Substitutions in a minibinder against a Rhodococcus winged helix-turn-helix transcriptional regulator

The target was a winged helix-turn-helix transcriptional regulator from Rhodococcus.

Target sequence: MVSPETATNLIDILRGLVRQARGVAVRSQHLGMLPPPLGALLGNVECSQGHRPSVLAEELRVTQSALSRQVSHAEALGYVQRTPDPLDRRATLLSLTESGAEALRIHREAQLDWLRTAIADWSEEEVADLAGRLDRLRSALDAEPVPLTAAY

Starting minibinder: GEEELKKELDKLLEEMAKSDSYEEAKESYERFEKIYKENKGSKKRKILDEWKGNFEEWFDYLAQLFGKQ

Structure prediction before any mutation:
């Protein structure tokens, strides 16, 4: 069983990483990196084959009101569009525009370039090991009723 | 100039994005709102309009992150 001291250090490291990632996203906007919620929104719309907003809010772990503002912002940027559901015309589906798909592609390239530069001195084995340990942690957190990254 | 304003907005946005609490994020957001209101009718307003959505998106995200929405 891990000590409270060791667990606290890990929590501090994770919080710092998330904070720094937010800073990187802002500093790299001129290279096409998107704010985390916008990047997550476009990625989920791309993957979803046109999900309804309620399903999307659950997948993104945001409230319906937060999703509504995110979608409105993405629409204003020209990245997302609403279309009637062909199977139920009372429902609305979200899809990427051509501009949104291009923005997502550029965003992913910017993320990749940033990361490879930041860890340029790391070995392939080091990165693969870290990724495996982080994936194991992600799986453990998904099984818990309250995420460890919840606001304190 | 316009480039100096954009640099100031970049710094303010990054400061807000790296907030450790809702109160810090709100303070940064209110500073943007003050700049926005103070430039009503200004030539700088077009730049501020472009940034307004970005500040709103980040603030909504941070508010949710800190458990306020």
């Amino acid at each position: 069983m891990v000590s409270p001291e060791t667990a606290t250090n890990l929590i501090d490291i994770l919080r710092g990483l998330v904070r720094q990632a937010r800073g990187v996203a802002v500093r790299s906007q001129h290279l096409g990196m998107l704010p985390p919620p916008l990047g997550a929104l476009l990625g989920n719309v791309e993957c979803s084959q046109g999900h309804r907003p309620s399903v999307l809010a659950e997948e993104l772990r945001v409230t319906q009101s937060a999703l509504s503002r995110q979608v409105s912002h993405a629409e204003a940027l020209g990245y997302v569009q609403r279309t009637p559901d062909p199977l139920d015309r009372r429902a609305t589906l979200l899809s990427l525009t051509e501009s949104g798909a291009e923005a997502l592609r550029i965003h992913r390239e910017a993320q990749l370039d940033w990361l490879r530069t930041a860890i340029a001195d790391w070995s392939e084995e080091e990165v693969a090991d870290l990724a495996g340990r982080l994936d194991r942690l992600r799986s453990a957190l998904d099984a818990e009723p309250v995420p460890l990254t919840a606001a304190y | 100039g316009e480039e100096e304003l954009k640099k100031e907005l970049d710094k303010l946005l990054e400061e807000m994005a790296k907030s450790d609490s809702y109160e810090e994020a709100k303070e940064s957001y209110e500073r943007f709102e003050k700049i926005y209101k103070e430039n009503k009718g200004s030539k700088k307003r077009k730049i501020l309009d472009e940034w307004k959505g970005n500040f709103e998106e980040w603030f909504d995200y941070l508010a949710q992150l800190f458990g306020k929405q």

All structures and outcomes described here are computed predictions that have not been verified by experiment.

1. In the starting binder, L13V/E14R was predicted to impair binding severely. Both positions lay in the binder's first helix and had packed against target Val26, with Glu14 also forming a salt bridge to target Arg27. The variant could not be placed reliably on the target. Facing one arginine with another probably hurt, though shortening the leucine may have contributed.

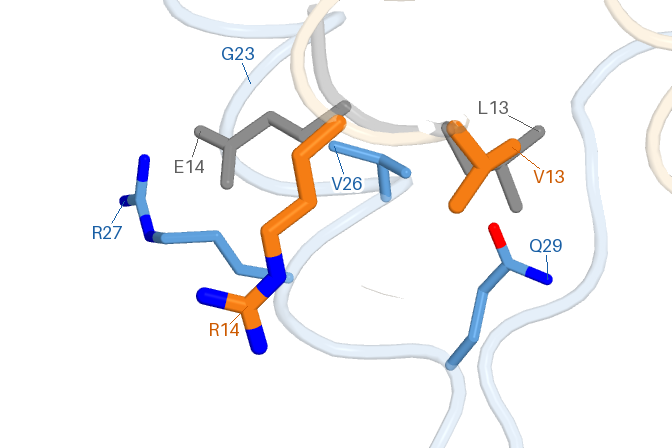
L13V/E14R beside target Val26 and Arg27, with old side chains in gray, new ones in orange and target residues in blue. Here and below, any dashes link polar atoms that lie close in one sampled model; some don't hold up in repeat predictions, and the text doesn't count them.

2. Judged against the parent, still the starting design, K18R/L65W conferred essentially no change in predicted binding. Binder Arg18, like the lysine, lay against target Arg19 and Gly23 and kept a positive charge near Arg27. In the third helix, Trp65 reached target Val18 and Thr149, where leucine had only grazed the surface. Losses elsewhere, including the salt bridge from binder Asp60 to target Arg69, may have offset that packing. Neither substitution was kept.

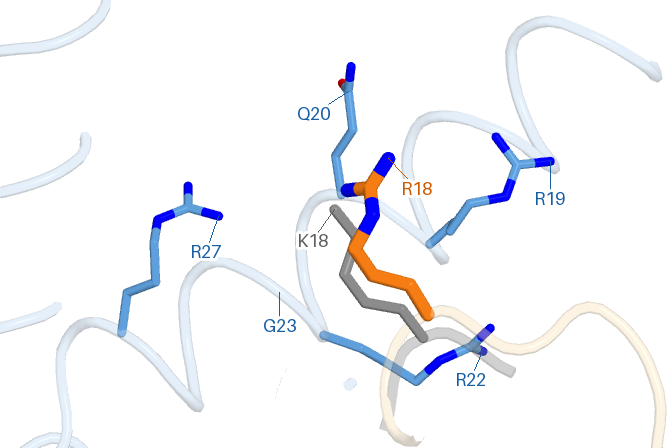
K18R with target Arg19, Gly23 and Arg27.

3. With S19W/W58E, predicted binding was greatly diminished, and no dependable complex emerged. Binder Trp58 had spread from the third helix across target Arg22, Ala25, Val26, Pro35 and Pro36, a largely nonpolar patch that should suit a carboxylate poorly. That seemed the likelier cause, but a bulky ring replacing the binder's loop residue Ser19 could also have disturbed its backbone hydrogen bond to target Arg22.

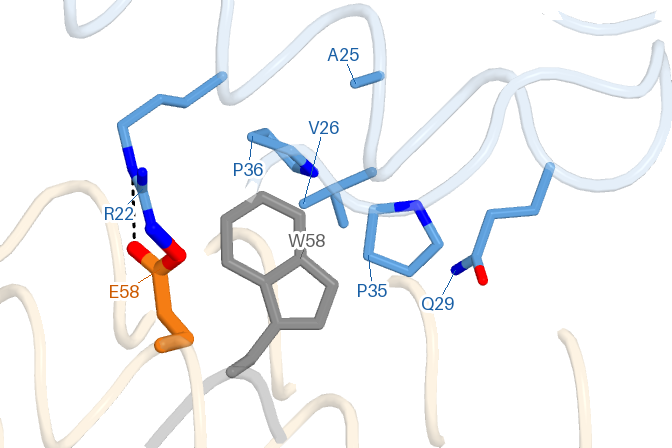
W58E among target Arg22, Ala25, Val26, Pro35 and Pro36.

4. Introducing D10M/S28K improved predicted binding, and this variant became the parent. In the first helix, Met10 packed against target Val26, which the aspartate had only brushed; a hydrophobic side chain is a natural partner for valine. Position 28, in the second helix, made no consistent target contact before or after. Binder Trp58 gained a hydrogen bond to target Gln29, while binder Glu57 and Leu62 lost contacts. The methionine offered the more visible explanation, but neither substitution was tested alone.

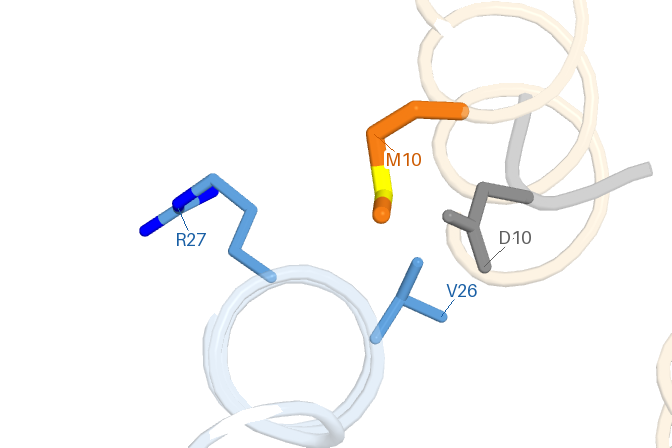
D10M near target Val26 and Arg27.

5. Relative to the new parent, Y61W/L62R gave weaker modelled binding. Binder Tyr61, in the third helix, had rested on target Pro36 and Pro37. Tryptophan gave up Pro36 but covered Pro35, Pro37, Leu38, Gln70 and His73, hydrogen-bonding to the histidine. Next door, binder Arg62 brought a positive charge against target Arg22. Repulsion may have outweighed the broader packing, or the larger ring may itself have fitted less well.

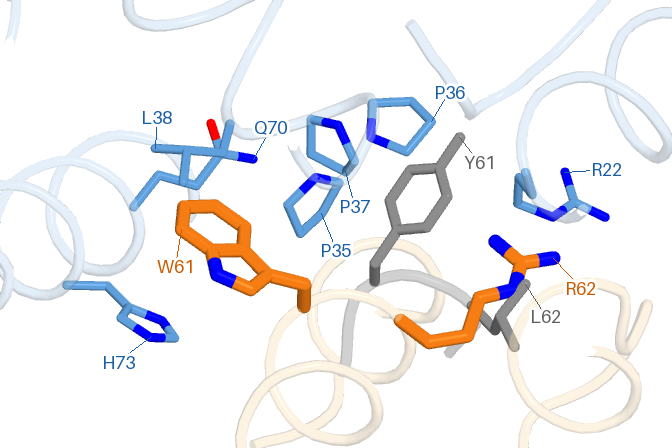
Y61W/L62R with target Arg22, Pro36, Pro37 and His73.

6. For E14L/L62E, computed binding fell sharply, and the binder's placement became uncertain. Leucine could not preserve the salt bridge from binder Glu14 to target Arg27. A glutamate at binder position 62 might have been expected to attract nearby target Arg22, but it did not rescue the pair. This second setback on replacing Glu14 suggested that its charge mattered.

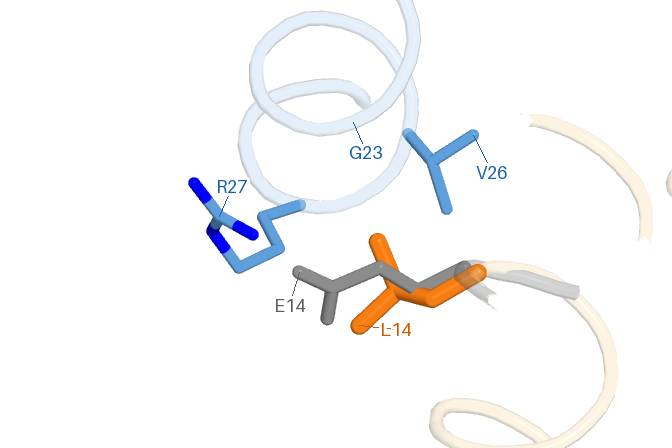
E14L beside target Gly23, Val26 and Arg27.

7. Placed in the parent, W58L/Q64R was predicted to impair binding. Binder Leu58 only skimmed target Pro36 and Pro37, losing the indole's broad packing and its hydrogen bond to target Gln29. The binder shifted, and its Ala17, Leu62 and new Arg64 settled against target Val26, Arg22 and Val62, respectively. Those contacts apparently could not replace the ring, suggesting that position 58 needed size as well as hydrophobicity.

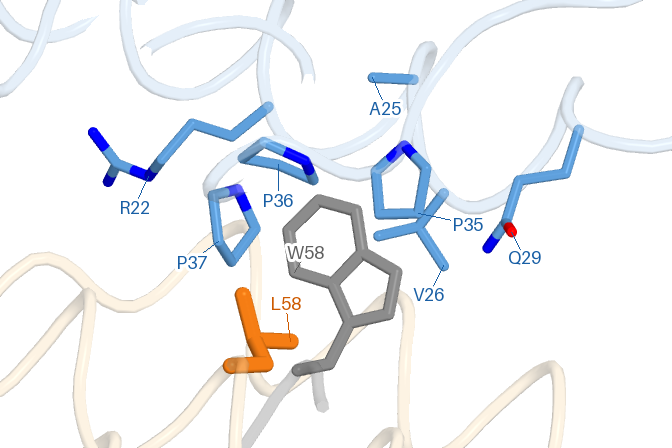
W58L with target Val26, Gln29, Pro36 and Pro37.

8. Compared with the parent, K18E/E57M conferred improved binding in the model, and both substitutions were carried forward. Binder Glu18 kept the packing against target Arg19 and Gly23 while turning a like-charge encounter with Arg27 into a salt bridge. In the third helix, Met57 retained the glutamate's contacts with target Pro35 and His73 and added Pro37 and Leu38, nonpolar partners suited to its flexible chain. Either substitution, or both, could have supplied the gain.

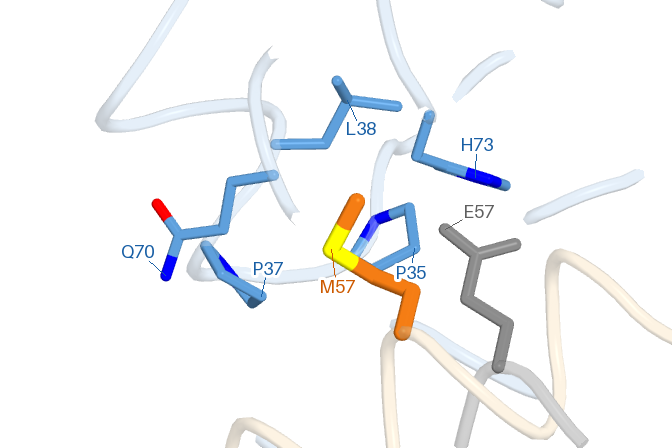
E57M against target Pro35, Pro37, Leu38 and His73.

9. In the M10L/L62D variant, predicted binding was diminished. Binder Leu10 still touched target Val26 but missed Gln29, which methionine had reached in the parent. Binder Asp62 scarcely contacted target Arg22 despite its complementary charge, whereas leucine had packed against it. Binder Met57, Tyr61 and Gln64 also lost contacts, so the third helix may have sat less snugly.

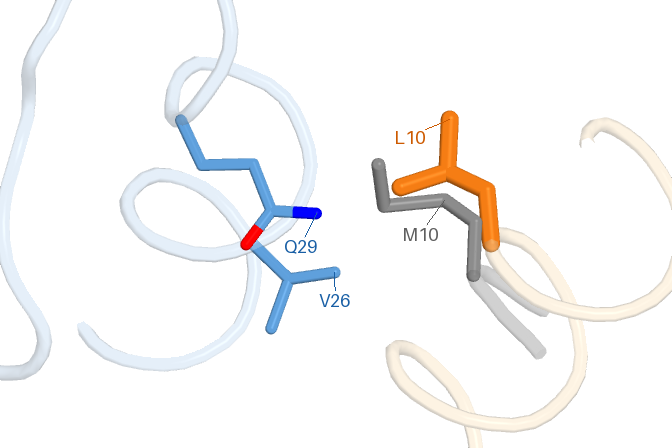
M10L near target Val26 and Gln29.

10. Introducing N54Y/Y61Q strongly impaired modelled binding. In the third helix, Tyr54 exchanged the asparagine's hydrogen bond to target Gln29 for packing against Pro35 and His73. Binder Gln61 kept target Pro37 but lost Pro36. Aromatic faces stack well on proline, so removing the ring at 61 was a plausible cost, though it could not be separated from the change at 54.

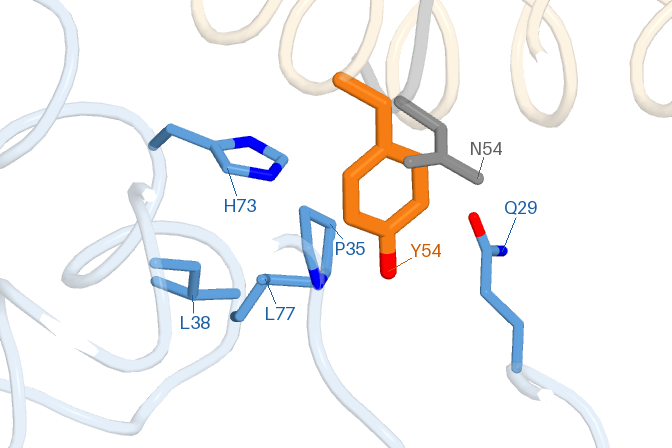
N54Y with target Gln29, Pro35 and His73.

11. Judged against the parent, L5F/W51L conferred better predicted binding and became the next parent. Position 5, in the first helix, had no persistent target contact as either residue. In the third helix, Trp51 had just grazed target Gln29, and leucine made no lasting contact. Binder Met10 also lost its packing against target Val26. The contacts did not explain the gain; altered packing within the binder was one possibility.

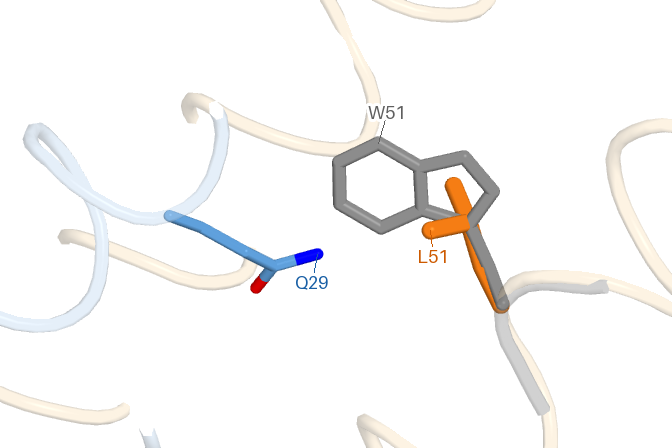
W51L near target Gln29.

12. With A17G/E18M, computed binding was reduced. At the end of the first helix, Gly17 kept the backbone hydrogen bond to target Arg22 but lost the alanine's packing against it; glycine also tends to loosen helices. Binder Met18 still lay against target Arg19 and Gly23 but could not form the salt bridge to Arg27. Each substitution thus removed a plausibly useful interaction.

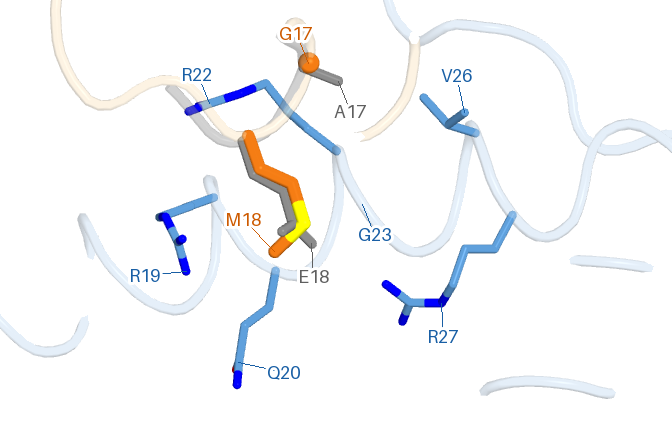
A17G/E18M beside target Arg19, Arg22, Gly23 and Arg27.

13. Introduced into the same parent, E14H/E18Y was predicted to impair binding severely. Both rings maintained the earlier packing, and binder His14 even added target Gly23 and a hydrogen bond to Arg27. Both salt bridges to that arginine were gone, however. Surface coverage and a neutral hydrogen bond appeared to be poor replacements for paired negative charges.

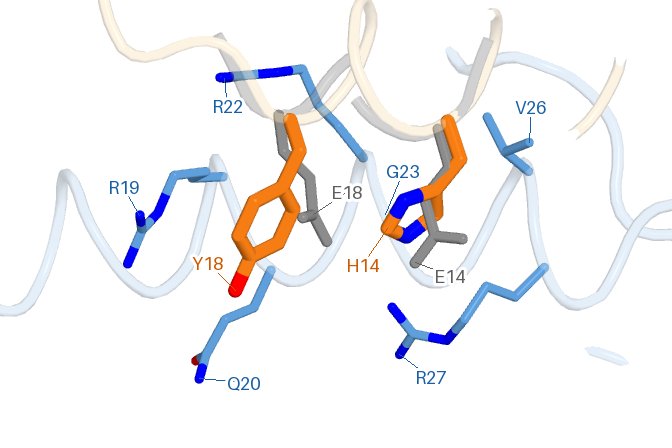
E14H/E18Y with target Arg19, Gly23, Val26 and Arg27.

14. Against the parent, M57E/W58Y conferred diminished binding in the model. Binder Glu57 hydrogen-bonded to target His73 but lacked the methionine's contacts with Pro37 and Leu38. Binder Tyr58 held target Val26, Pro35 and Pro36 without reaching Arg22 or Ala25, and binder Asp60 lost its salt bridge to target Arg69. Thinner nonpolar coverage probably contributed, even with an aromatic ring retained.

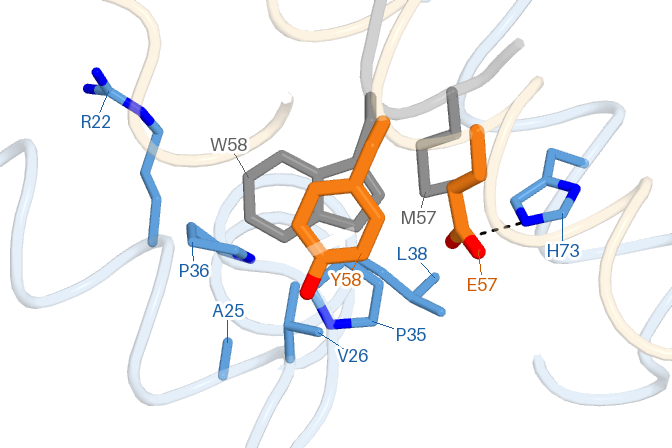
M57E/W58Y among target Val26, Pro35, Pro36, Leu38 and His73.

15. For L13D/D60S, predicted binding was greatly diminished, with no trustworthy bound arrangement. Aspartate put a charge where binder Leu13 had covered target Val26, while serine removed the charge that had paired binder Asp60 with target Arg69. Either could have been damaging, and their shares remained unresolved.

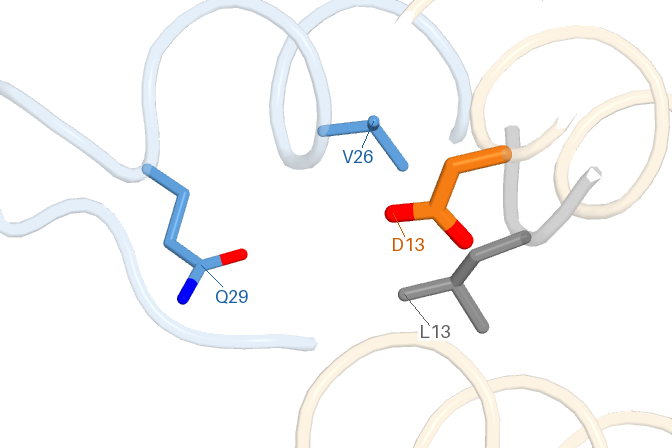
L13D near target Val26 and Gln29.

16. Adding Y61H/L62R to the parent strongly impaired predicted binding. Binder His61 touched only target Pro37, where tyrosine had also covered Pro36 and Arg22. Binder Arg62 again set a positive charge beside target Arg22, and binder Asn54 lost its hydrogen bond to target Gln29. Repulsion combined with reduced ring packing was a reasonable interpretation.

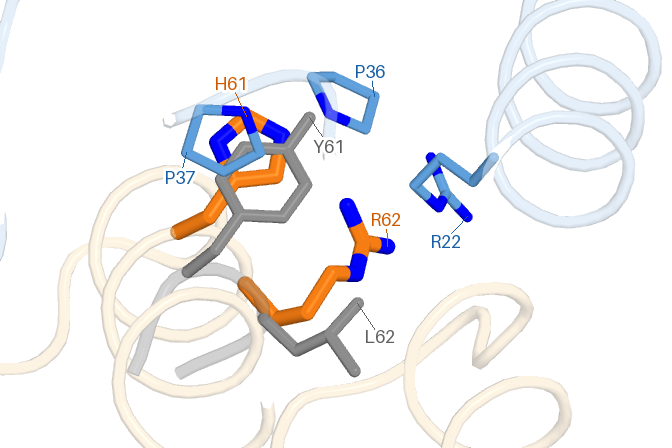
Y61H/L62R with target Arg22, Pro36 and Pro37.

The best design was variant 11, carrying L5F/D10M/K18E/S28K/W51L/E57M. It was predicted to bind far better than the starting design, and its interface was modelled with confidence.

Final sequence: GEEEFKKELMKLLEEMAESDSYEEAKEKYERFEKIYKENKGSKKRKILDELKGNFEMWFDYLAQLFGKQ

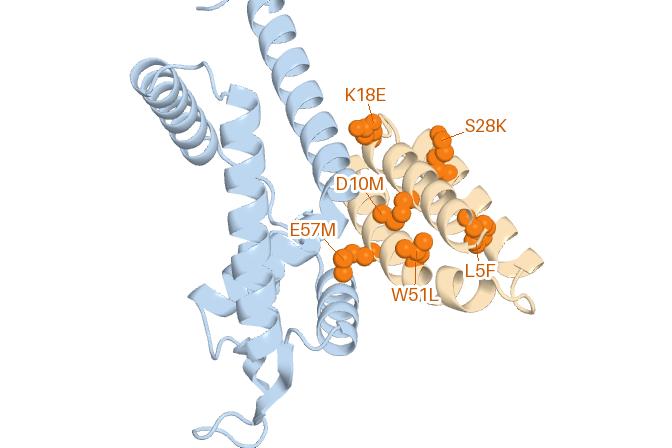
The final complex, with the target in pale blue, the binder in pale orange and side chains that differ from the start as orange spheres.

Overall, the predictions favored acidic residues facing the target's arginines: binder Glu14 and Glu18 at target Arg27, supported by binder Asp60 at target Arg69 and the untested binder Asp20 at target Arg19. They favored nonpolar packing alongside these pairs, with binder Leu13 on target Val26, a large Trp58 spanning target Arg22, Ala25, Val26, Pro35 and Pro36, and a flexible Met57 and aromatic Tyr61 covering the target's Pro35 to Leu38 stretch. Target Arg22 was best met by backbone hydrogen bonds from binder Ala17 and Ser19 and by packing from Ala17 and Leu62, while binder Asn54 gave target Gln29 a polar partner.

The predictions disfavored removing the acids at binder positions 14 and 18, shrinking or charging 13 and 58, replacing Tyr61, and putting either charge at 62. Because substitutions always came in pairs, each of these single-position preferences remained an inference.